# Designing a nanobody against a DUF3106 domain-containing protein

The site on this Myxococcota protein poses a problem of mixed chemistry. Its largely helical surface sets acidic and basic side chains among methionine, leucine and tryptophan, so a binder has to cover nonpolar patches while accommodating charges of both signs. The binder here is a 125-residue nanobody (VHH).

Target sequence, possibly one domain of the full protein: MNGLMEATRQRLEHWETRLQRALTRSSPAAQARIQRELMELWDRKHALPELSEEQLRTLHTHLQREPSEWLRTPMASAA

Starting nanobody: QVQLVESGGGVVQPGRSLRLSCAASGSISRFISMGWYRQAPGKQRELVASIYRRGGSTNYADSVKGRFTISRDNSKNTMYLQMNSLKPEDTAVYYCYARYLRLDSPEPLDIDEYWGQGTQVTVSS

Computed backbone of the complex, before any changes:
């Protein structure tokens, strides 16, 4: 699975670059959100060598979407 | 449940140094990452520094790069932030955090996050 790991790493680095560019053009509130997304991205990038094949495939699939979508907290509990 | 306790904050003059500590109630070798945020009154919380388990990689906010150094000592279950050349704009409550990646979870993005209660750093004449 070296190919899947490297493809996943490249995708994470792609989003990292886009988020870092967005950070310089964002309001203070948006900057806080973008920093949070970057932290989530960095954690997963550093975890890649420890992921199972199943976990790696799932992460790779999620990275086809915007990071805010796959990092989104589950919808708040309805009363 | 993991408890994180910050210490080392205080009031210092500009140009001085402080060393913050973040002691964990368990082994810190299991955290994928640890780090520091800070929040000044009326400001958004800002990521200051991060340290990662593998390779000892670090990340710093531009505003502290070259002045602050993050490190950890696994044998003492403690992370440190050495803050040199302190400026009034460094005044804030500093929070440590730690993140645990749940490798045994069916959800590969499942991360537990822990926060300390914060320690005040005040830089003023």

Residues are numbered sequentially along each chain, with no antibody numbering scheme. Structures and binding effects are all computed, not measured, and may be mistaken. Every trial edits the nanobody and is compared with the template, the best design up to that point.

## Trial 1

Y52R and S57P alter CDR2, where Y52 rests against target W42 and H46 and S57 grazes H46. The pair is expected to reduce affinity sharply and is dropped. No reliable complex is predicted, perhaps because an aromatic contact is gone or because proline distorts the loop.

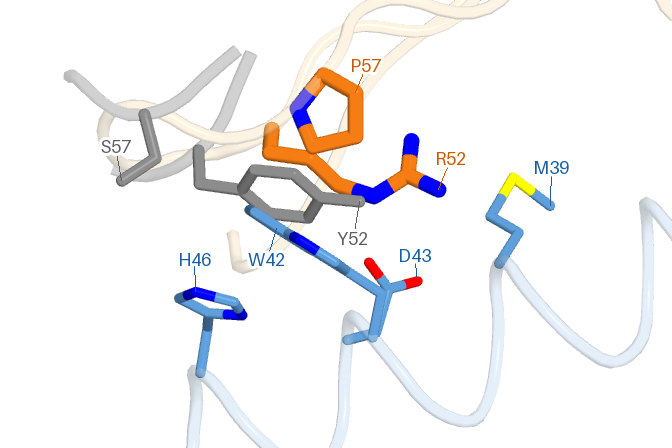
Y52R and S57P near target W42 and H46, with old side chains gray, new ones orange and target residues blue. In every panel, a dashed line is a polar contact in that particular model; some don't hold up in repeat predictions, and the text doesn't count them.

## Trial 2

S57R comes with R99I and L103F in CDR3. S57 skims target H46, while L103 touches target E50 and makes a backbone hydrogen bond to Q55. R99 forms salt bridges with target E40 and D43 and leans on M39, close to the like-charged R36 and R44.

The variant comes out far behind in the prediction, so the template stays. Its placement is uncertain. Isoleucine cannot make the salt bridges, a plausible cost, though the other edits may contribute.

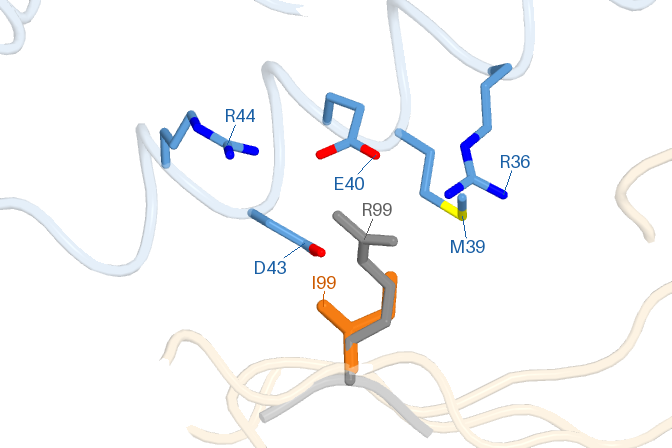
R99I laid onto the earlier design's pose, near target R36, E40, D43 and R44.

## Trial 3

N59H changes a CDR2 residue lying against target W42, and R99G removes the side chain that bridges target E40 and D43. This is expected to hurt and is not kept. The model again finds no dependable pose, which fits a role for R99 without isolating it.

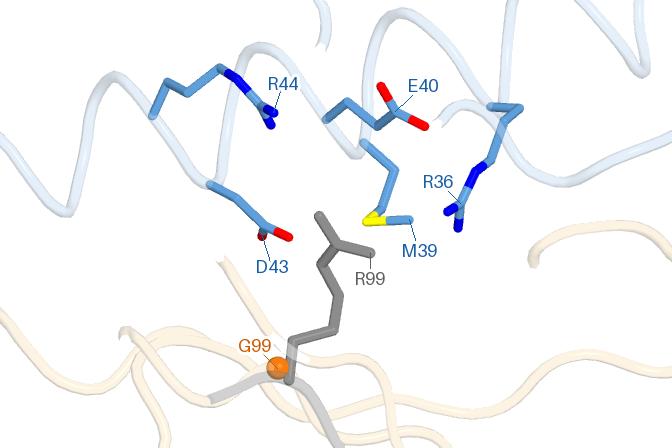
R99G near target M39, E40 and D43.

## Trial 4

I32V shortens a CDR1 residue touching target D43 and A47, and N59R replaces the asparagine on target W42. Together they are expected to enhance affinity, and the variant becomes the template.

V32 keeps only the D43 contact. R59 still covers W42 and adds a salt bridge to target E16, despite the nearby positive charge of target K45. Nanobody framework residue L47 also meets target Q35 and M39. Arginine's reach and charge are a likely explanation, although both edits share the result.

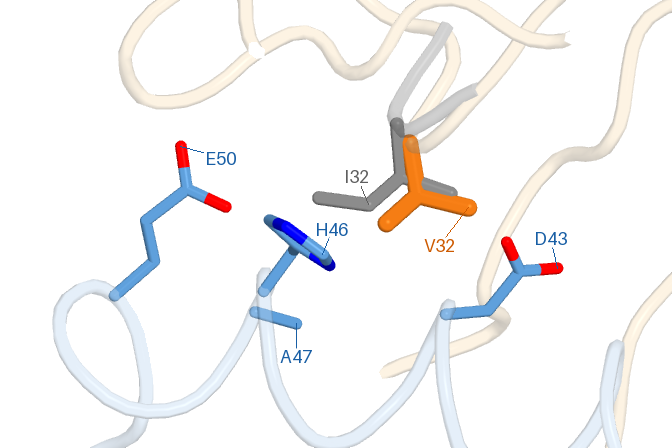
I32V near target D43, H46 and A47.

## Trial 5

R53E reverses a CDR2 charge paired with target E50, and L103Y enlarges a residue that rests on target Q55 and bonds to it through the backbone. The prediction puts the variant behind, and it is discarded.

E53 has no stable partner, and nanobody R54 takes over the E50 salt bridge. Y103 keeps the backbone bond, hydrogen-bonds to E50 and touches target L51. Since tyrosine gains contacts, placing an acid near E50 seems the likelier problem.

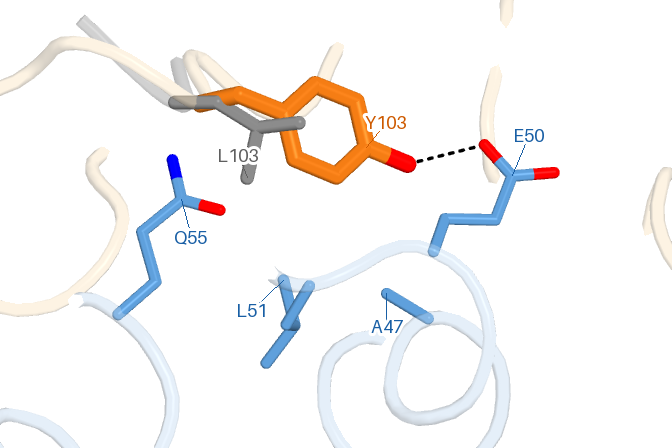
L103Y near target E50, L51 and Q55.

## Trial 6

Y52S and S57L change the residues by target W42 and H46. They come with L109D in CDR3, where leucine sits against target R44, L59, H62 and W70 and makes a backbone hydrogen bond to R44.

The set is expected to hurt badly and is rejected. No credible pose emerges. Losing a ring and putting a charge on a largely nonpolar patch could each be costly.

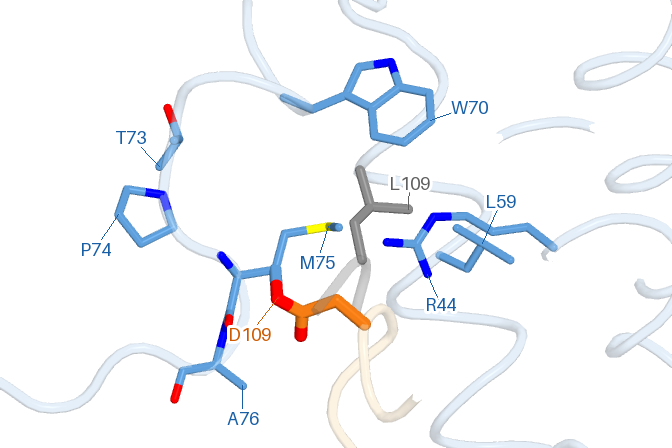
L109D near target R44, L59 and W70.

## Trial 7

Y52L replaces the ring on target W42 and H46, and S57Y adds one where serine only brushes H46. Predicted affinity falls steeply, and the template is unchanged. The model cannot place this variant with confidence. Leucine may be a poor substitute for a flat ring, but position 57 has changed alongside every Y52 edit.

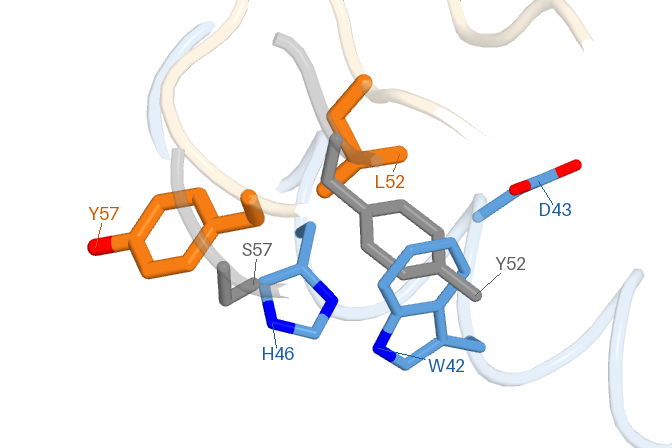
Y52L and S57Y near target W42, D43 and H46.

## Trial 8

S57K and D110E lengthen two marginal residues: S57 grazes target H46, and D110, in CDR3, grazes target R44. The variant comes out about level in the prediction and is not adopted. K57 now lies against H46, while E110 remains peripheral. Position 57 apparently has room for a long, flexible side chain.

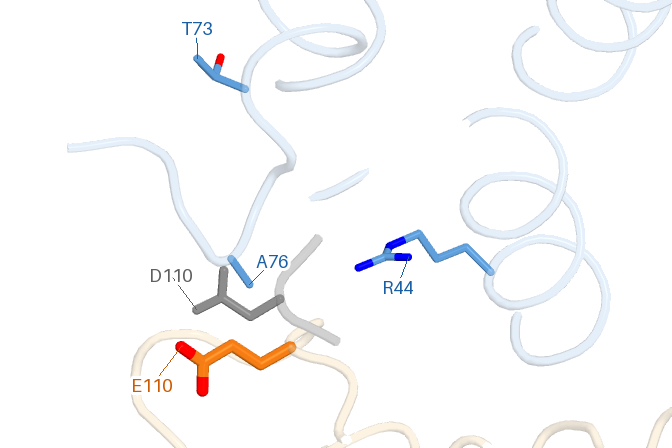
D110E near target R44, T73 and A76.

## Trial 9

R54Y changes a CDR2 residue on target P49 and E50. L109F changes the leucine against target R44, L59, H62 and W70, and D112E a CDR3 residue just reaching target A76. The combination is expected to help and is carried forward.

Y54 rests on P49. F109 keeps the backbone bond to R44 but now lies against target L51 and Q55, and E112 touches target M75. Nanobody I111 leaves R44; its backbone bonds to that of M75, and the backbone of nanobody E113 bonds to target M75 and S77. This strand-like pairing may explain the gain, which cannot be assigned to one edit.

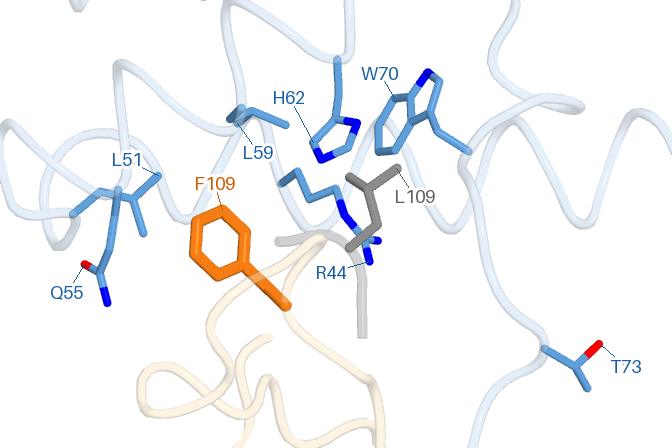
L109F near target R44, L51, Q55, L59 and W70.

## Trial 10

F109Y adds a hydroxyl to the ring against target L51 and Q55. E113I replaces a CDR3 residue with a salt bridge to target R36 and backbone bonds to M75 and S77. A large loss of affinity is predicted, so neither is kept. The pose becomes unreliable, possibly because the salt bridge is gone or the hydroxyl is hard to accommodate.

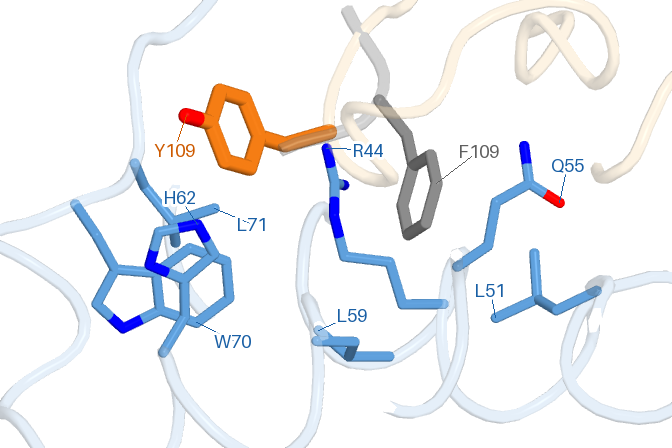
F109Y near target R44, L51 and Q55.

## Trial 11

R59S removes the arginine spanning target E16 and W42, and L101I alters a CDR3 residue in slight contact with target A47. The variant comes out well behind in the prediction and is dropped.

S59 makes no lasting contact, and nanobody L47 loses target M39. I101 does reach target D43 and R44, which suggests that the cost lies mainly in serine being too short and uncharged.

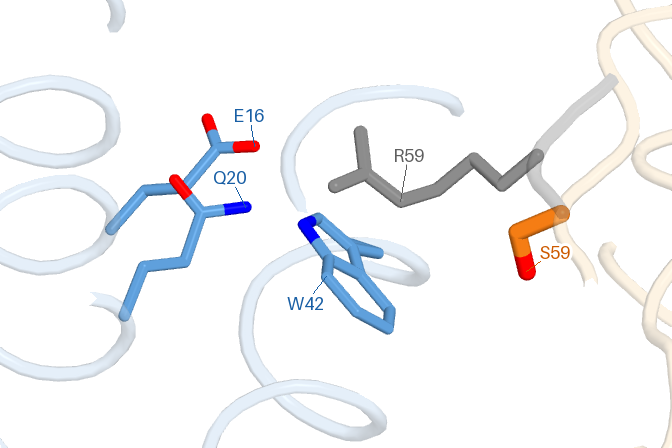
R59S near target E16, Q20 and W42.

## Trial 12

R53K swaps the base paired with target E50, and E107F replaces a CDR3 glutamate lying on target T58 and H62. These edits are expected to enhance affinity, and they enter the template.

K53 preserves the salt bridge, while F107 spreads across target T58, L59, H62 and W70. Nanobody Y54 and L103 gain contact with E50, and L101 with target R44, although the backbone bonds to target M75 disappear. The ring probably suits the nonpolar L59 and W70 better than a carboxylate, but it is not tested alone.

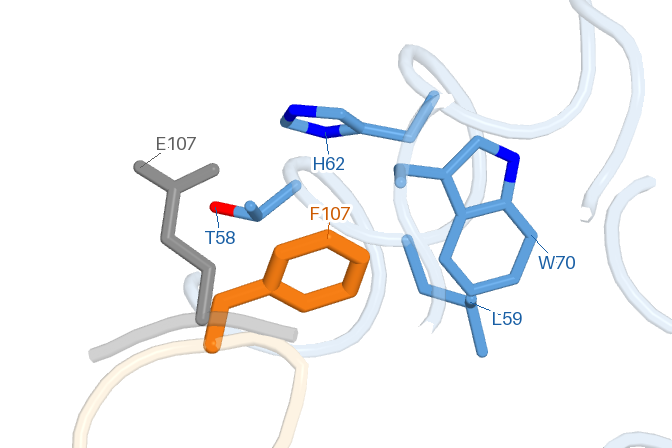
E107F near target T58, L59, H62 and W70.

## Trial 13

Y54V and Y97V remove rings from target E50 and M39, respectively. P108Q replaces a CDR3 proline that rests on target W70 and R72 and bonds to R44 through its backbone. The variant is expected to reduce affinity greatly and is set aside. With no trustworthy pose, lost packing and a looser CDR3 are only candidate explanations.

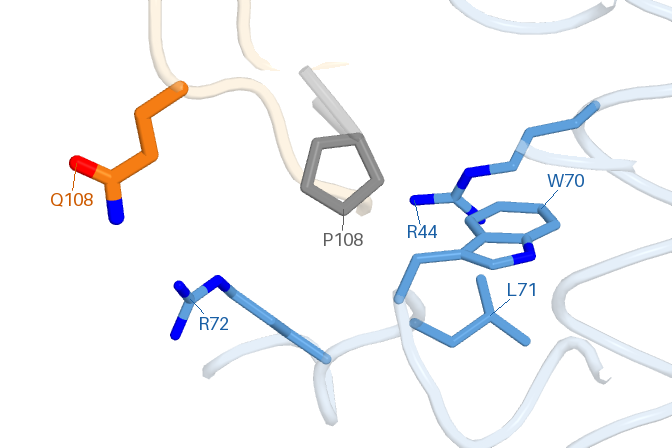
P108Q laid onto the earlier design's pose, near target R44, W70 and R72.

## Trial 14

V32T alters the residue against target D43, Y97L the CDR3 ring on target M39, and E112R a residue now without a regular target contact. The prediction places this far behind the template, which stays. No convincing complex forms in the model. Leucine may cover M39 less well, but the edits cannot be separated.

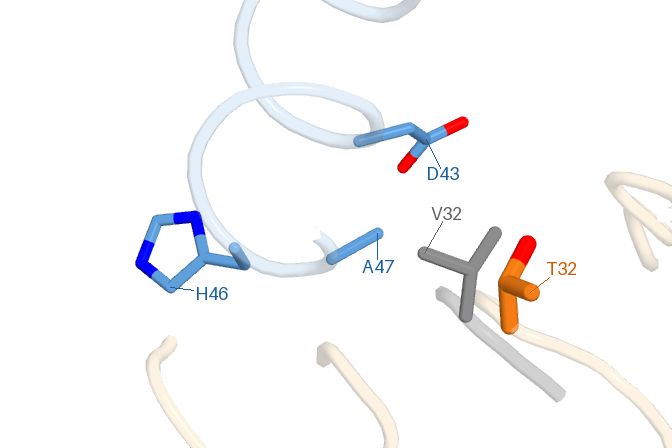
V32T near target D43, H46 and A47.

## Trial 15

V32Y and P108W introduce large rings in place of the valine on target D43 and the proline on target W70 and R72. They are expected to hurt severely and are not retained. The binding geometry is unresolved; crowding or a changed loop shape could be responsible.

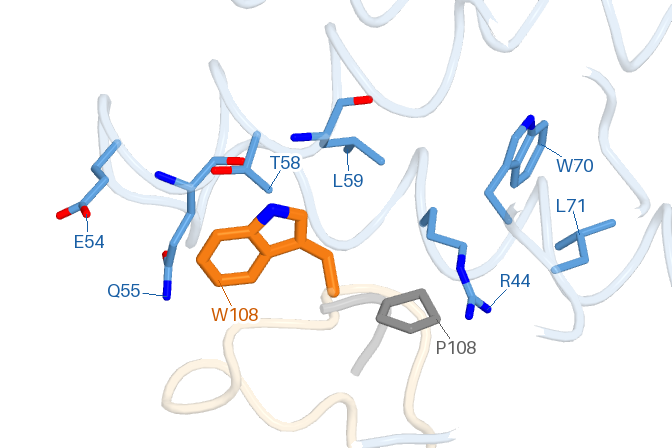
P108W near target R44, Q55, L59 and W70.

## Trial 16

R59N, F107E and F109L restore starting residues. In the template, R59 spans target E16 and W42, F107 covers target T58, L59, H62 and W70, and F109 meets target L51 and Q55. Affinity is expected to drop substantially, so the template stands.

N59 only skims W42, and E107 trades the patch for a salt bridge to target R72. L109 retains the contacts of F109 and adds target L59, which points to positions 59 and 107 as the likelier sources of the loss.

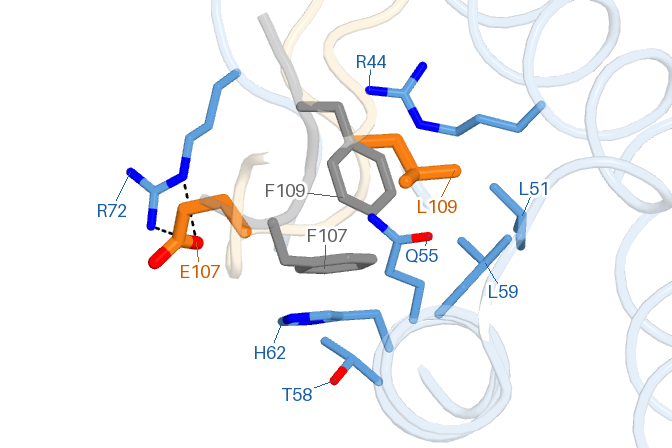
F109L and F107E near target L51, Q55, L59, H62 and R72.

## Trial 17

R59L, L101T and F107T replace the residues on target E16 and W42, on R44, and on the patch around W70, respectively. The variant trails by a wide margin in the prediction and is discarded. Its pose is uncertain. Leucine cannot pair with E16, and the threonines offer less nonpolar surface, so several losses may add up.

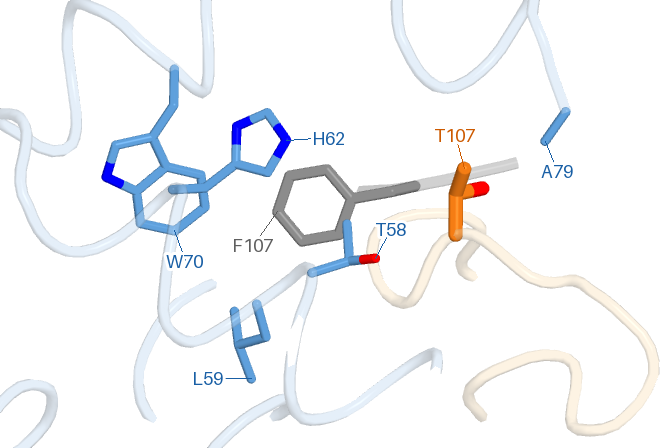
F107T near target T58, L59, H62 and W70.

## Trial 18

Y97R changes the ring on target M39. L103I changes a residue touching target E50 and L51, with a backbone bond to Q55. A large reduction in affinity is expected, and both edits are dropped.

I103 keeps those contacts, but R97 hardly reaches M39. Nanobody framework residue Y37 also loses M39, and nanobody E113 loses its salt bridge to target R36. The arginine probably unsettles the packing around the methionine.

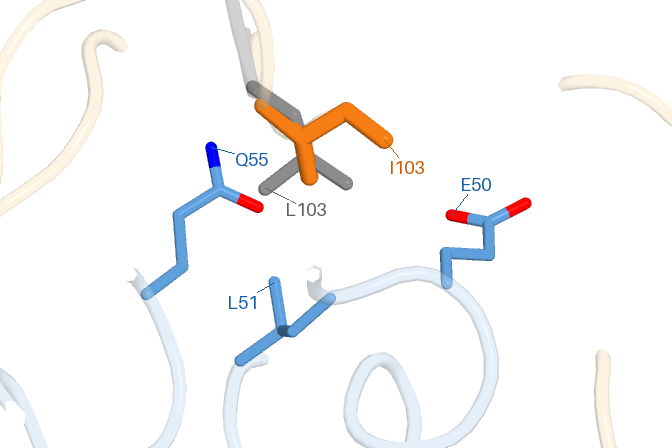
L103I near target E50, L51 and Q55.

## Trial 19

R99K swaps the base bridging target E40 and D43, and I111S shrinks a CDR3 residue resting on target P74. The pair is expected to hurt greatly and is not adopted.

K99 keeps both salt bridges but loses target M39, while S111 leaves P74 and only brushes target E40 and R44. The pose shifts: nanobody P108 moves onto target T58, L59 and H62, and F107 loses T58 and L59. Retaining the charge seems insufficient when the surrounding packing changes, though either edit could cause the shift.

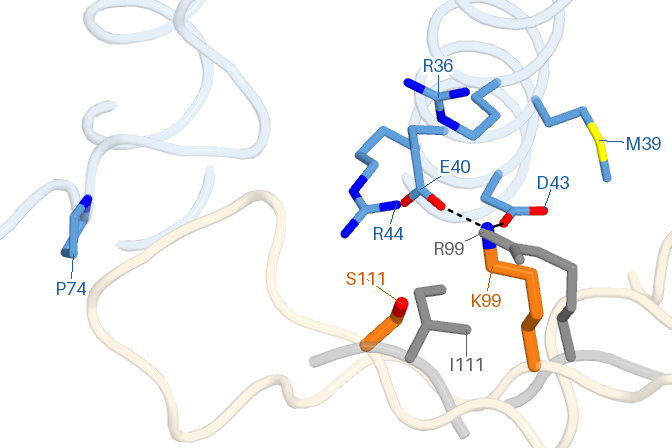
R99K and I111S near target M39, E40, D43, R44 and P74.

## What the target wants from a binder

The best design is the template from trial 12, carrying I32V, R53K, R54Y, N59R, E107F, L109F and D112E. It comes out far ahead of the start in the prediction, with a confidently modelled interface.

Final sequence: QVQLVESGGGVVQPGRSLRLSCAASGSISRFVSMGWYRQAPGKQRELVASIYKYGGSTRYADSVKGRFTISRDNSKNTMYLQMNSLKPEDTAVYYCYARYLRLDSPFPFDIEEYWGQGTQVTVSS

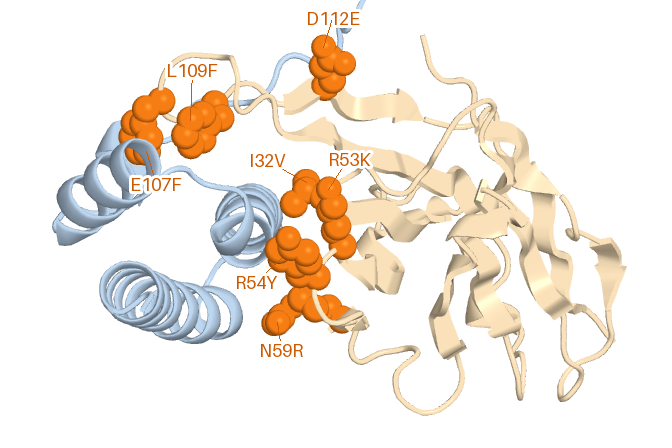
The final complex, with the target pale blue, the nanobody pale orange and side chains that differ from the start as orange spheres.

The predictions favor charges matched to their neighbors: nanobody R59 reaching target E16 across W42, lysine or arginine at 53 facing target E50, R99 between target E40 and D43, and E113 opposite target R36.

They also favor broad nonpolar contact between those charges. Nanobody Y52 covers target W42 and H46, Y37 and Y97 cover target M39, and F107 fills the patch around target L59 and W70. Nearby, nanobody P108 and F109 make backbone bonds to target R44, L103 makes one to target Q55, and I111 rests on target P74.

The changes to avoid, on these predictions, are an acid at nanobody position 53, short or uncharged residues at 59 and 99, loss of the rings at 52, 97 and 107, and replacement of P108. Because every trial combines edits, each preference remains an inference.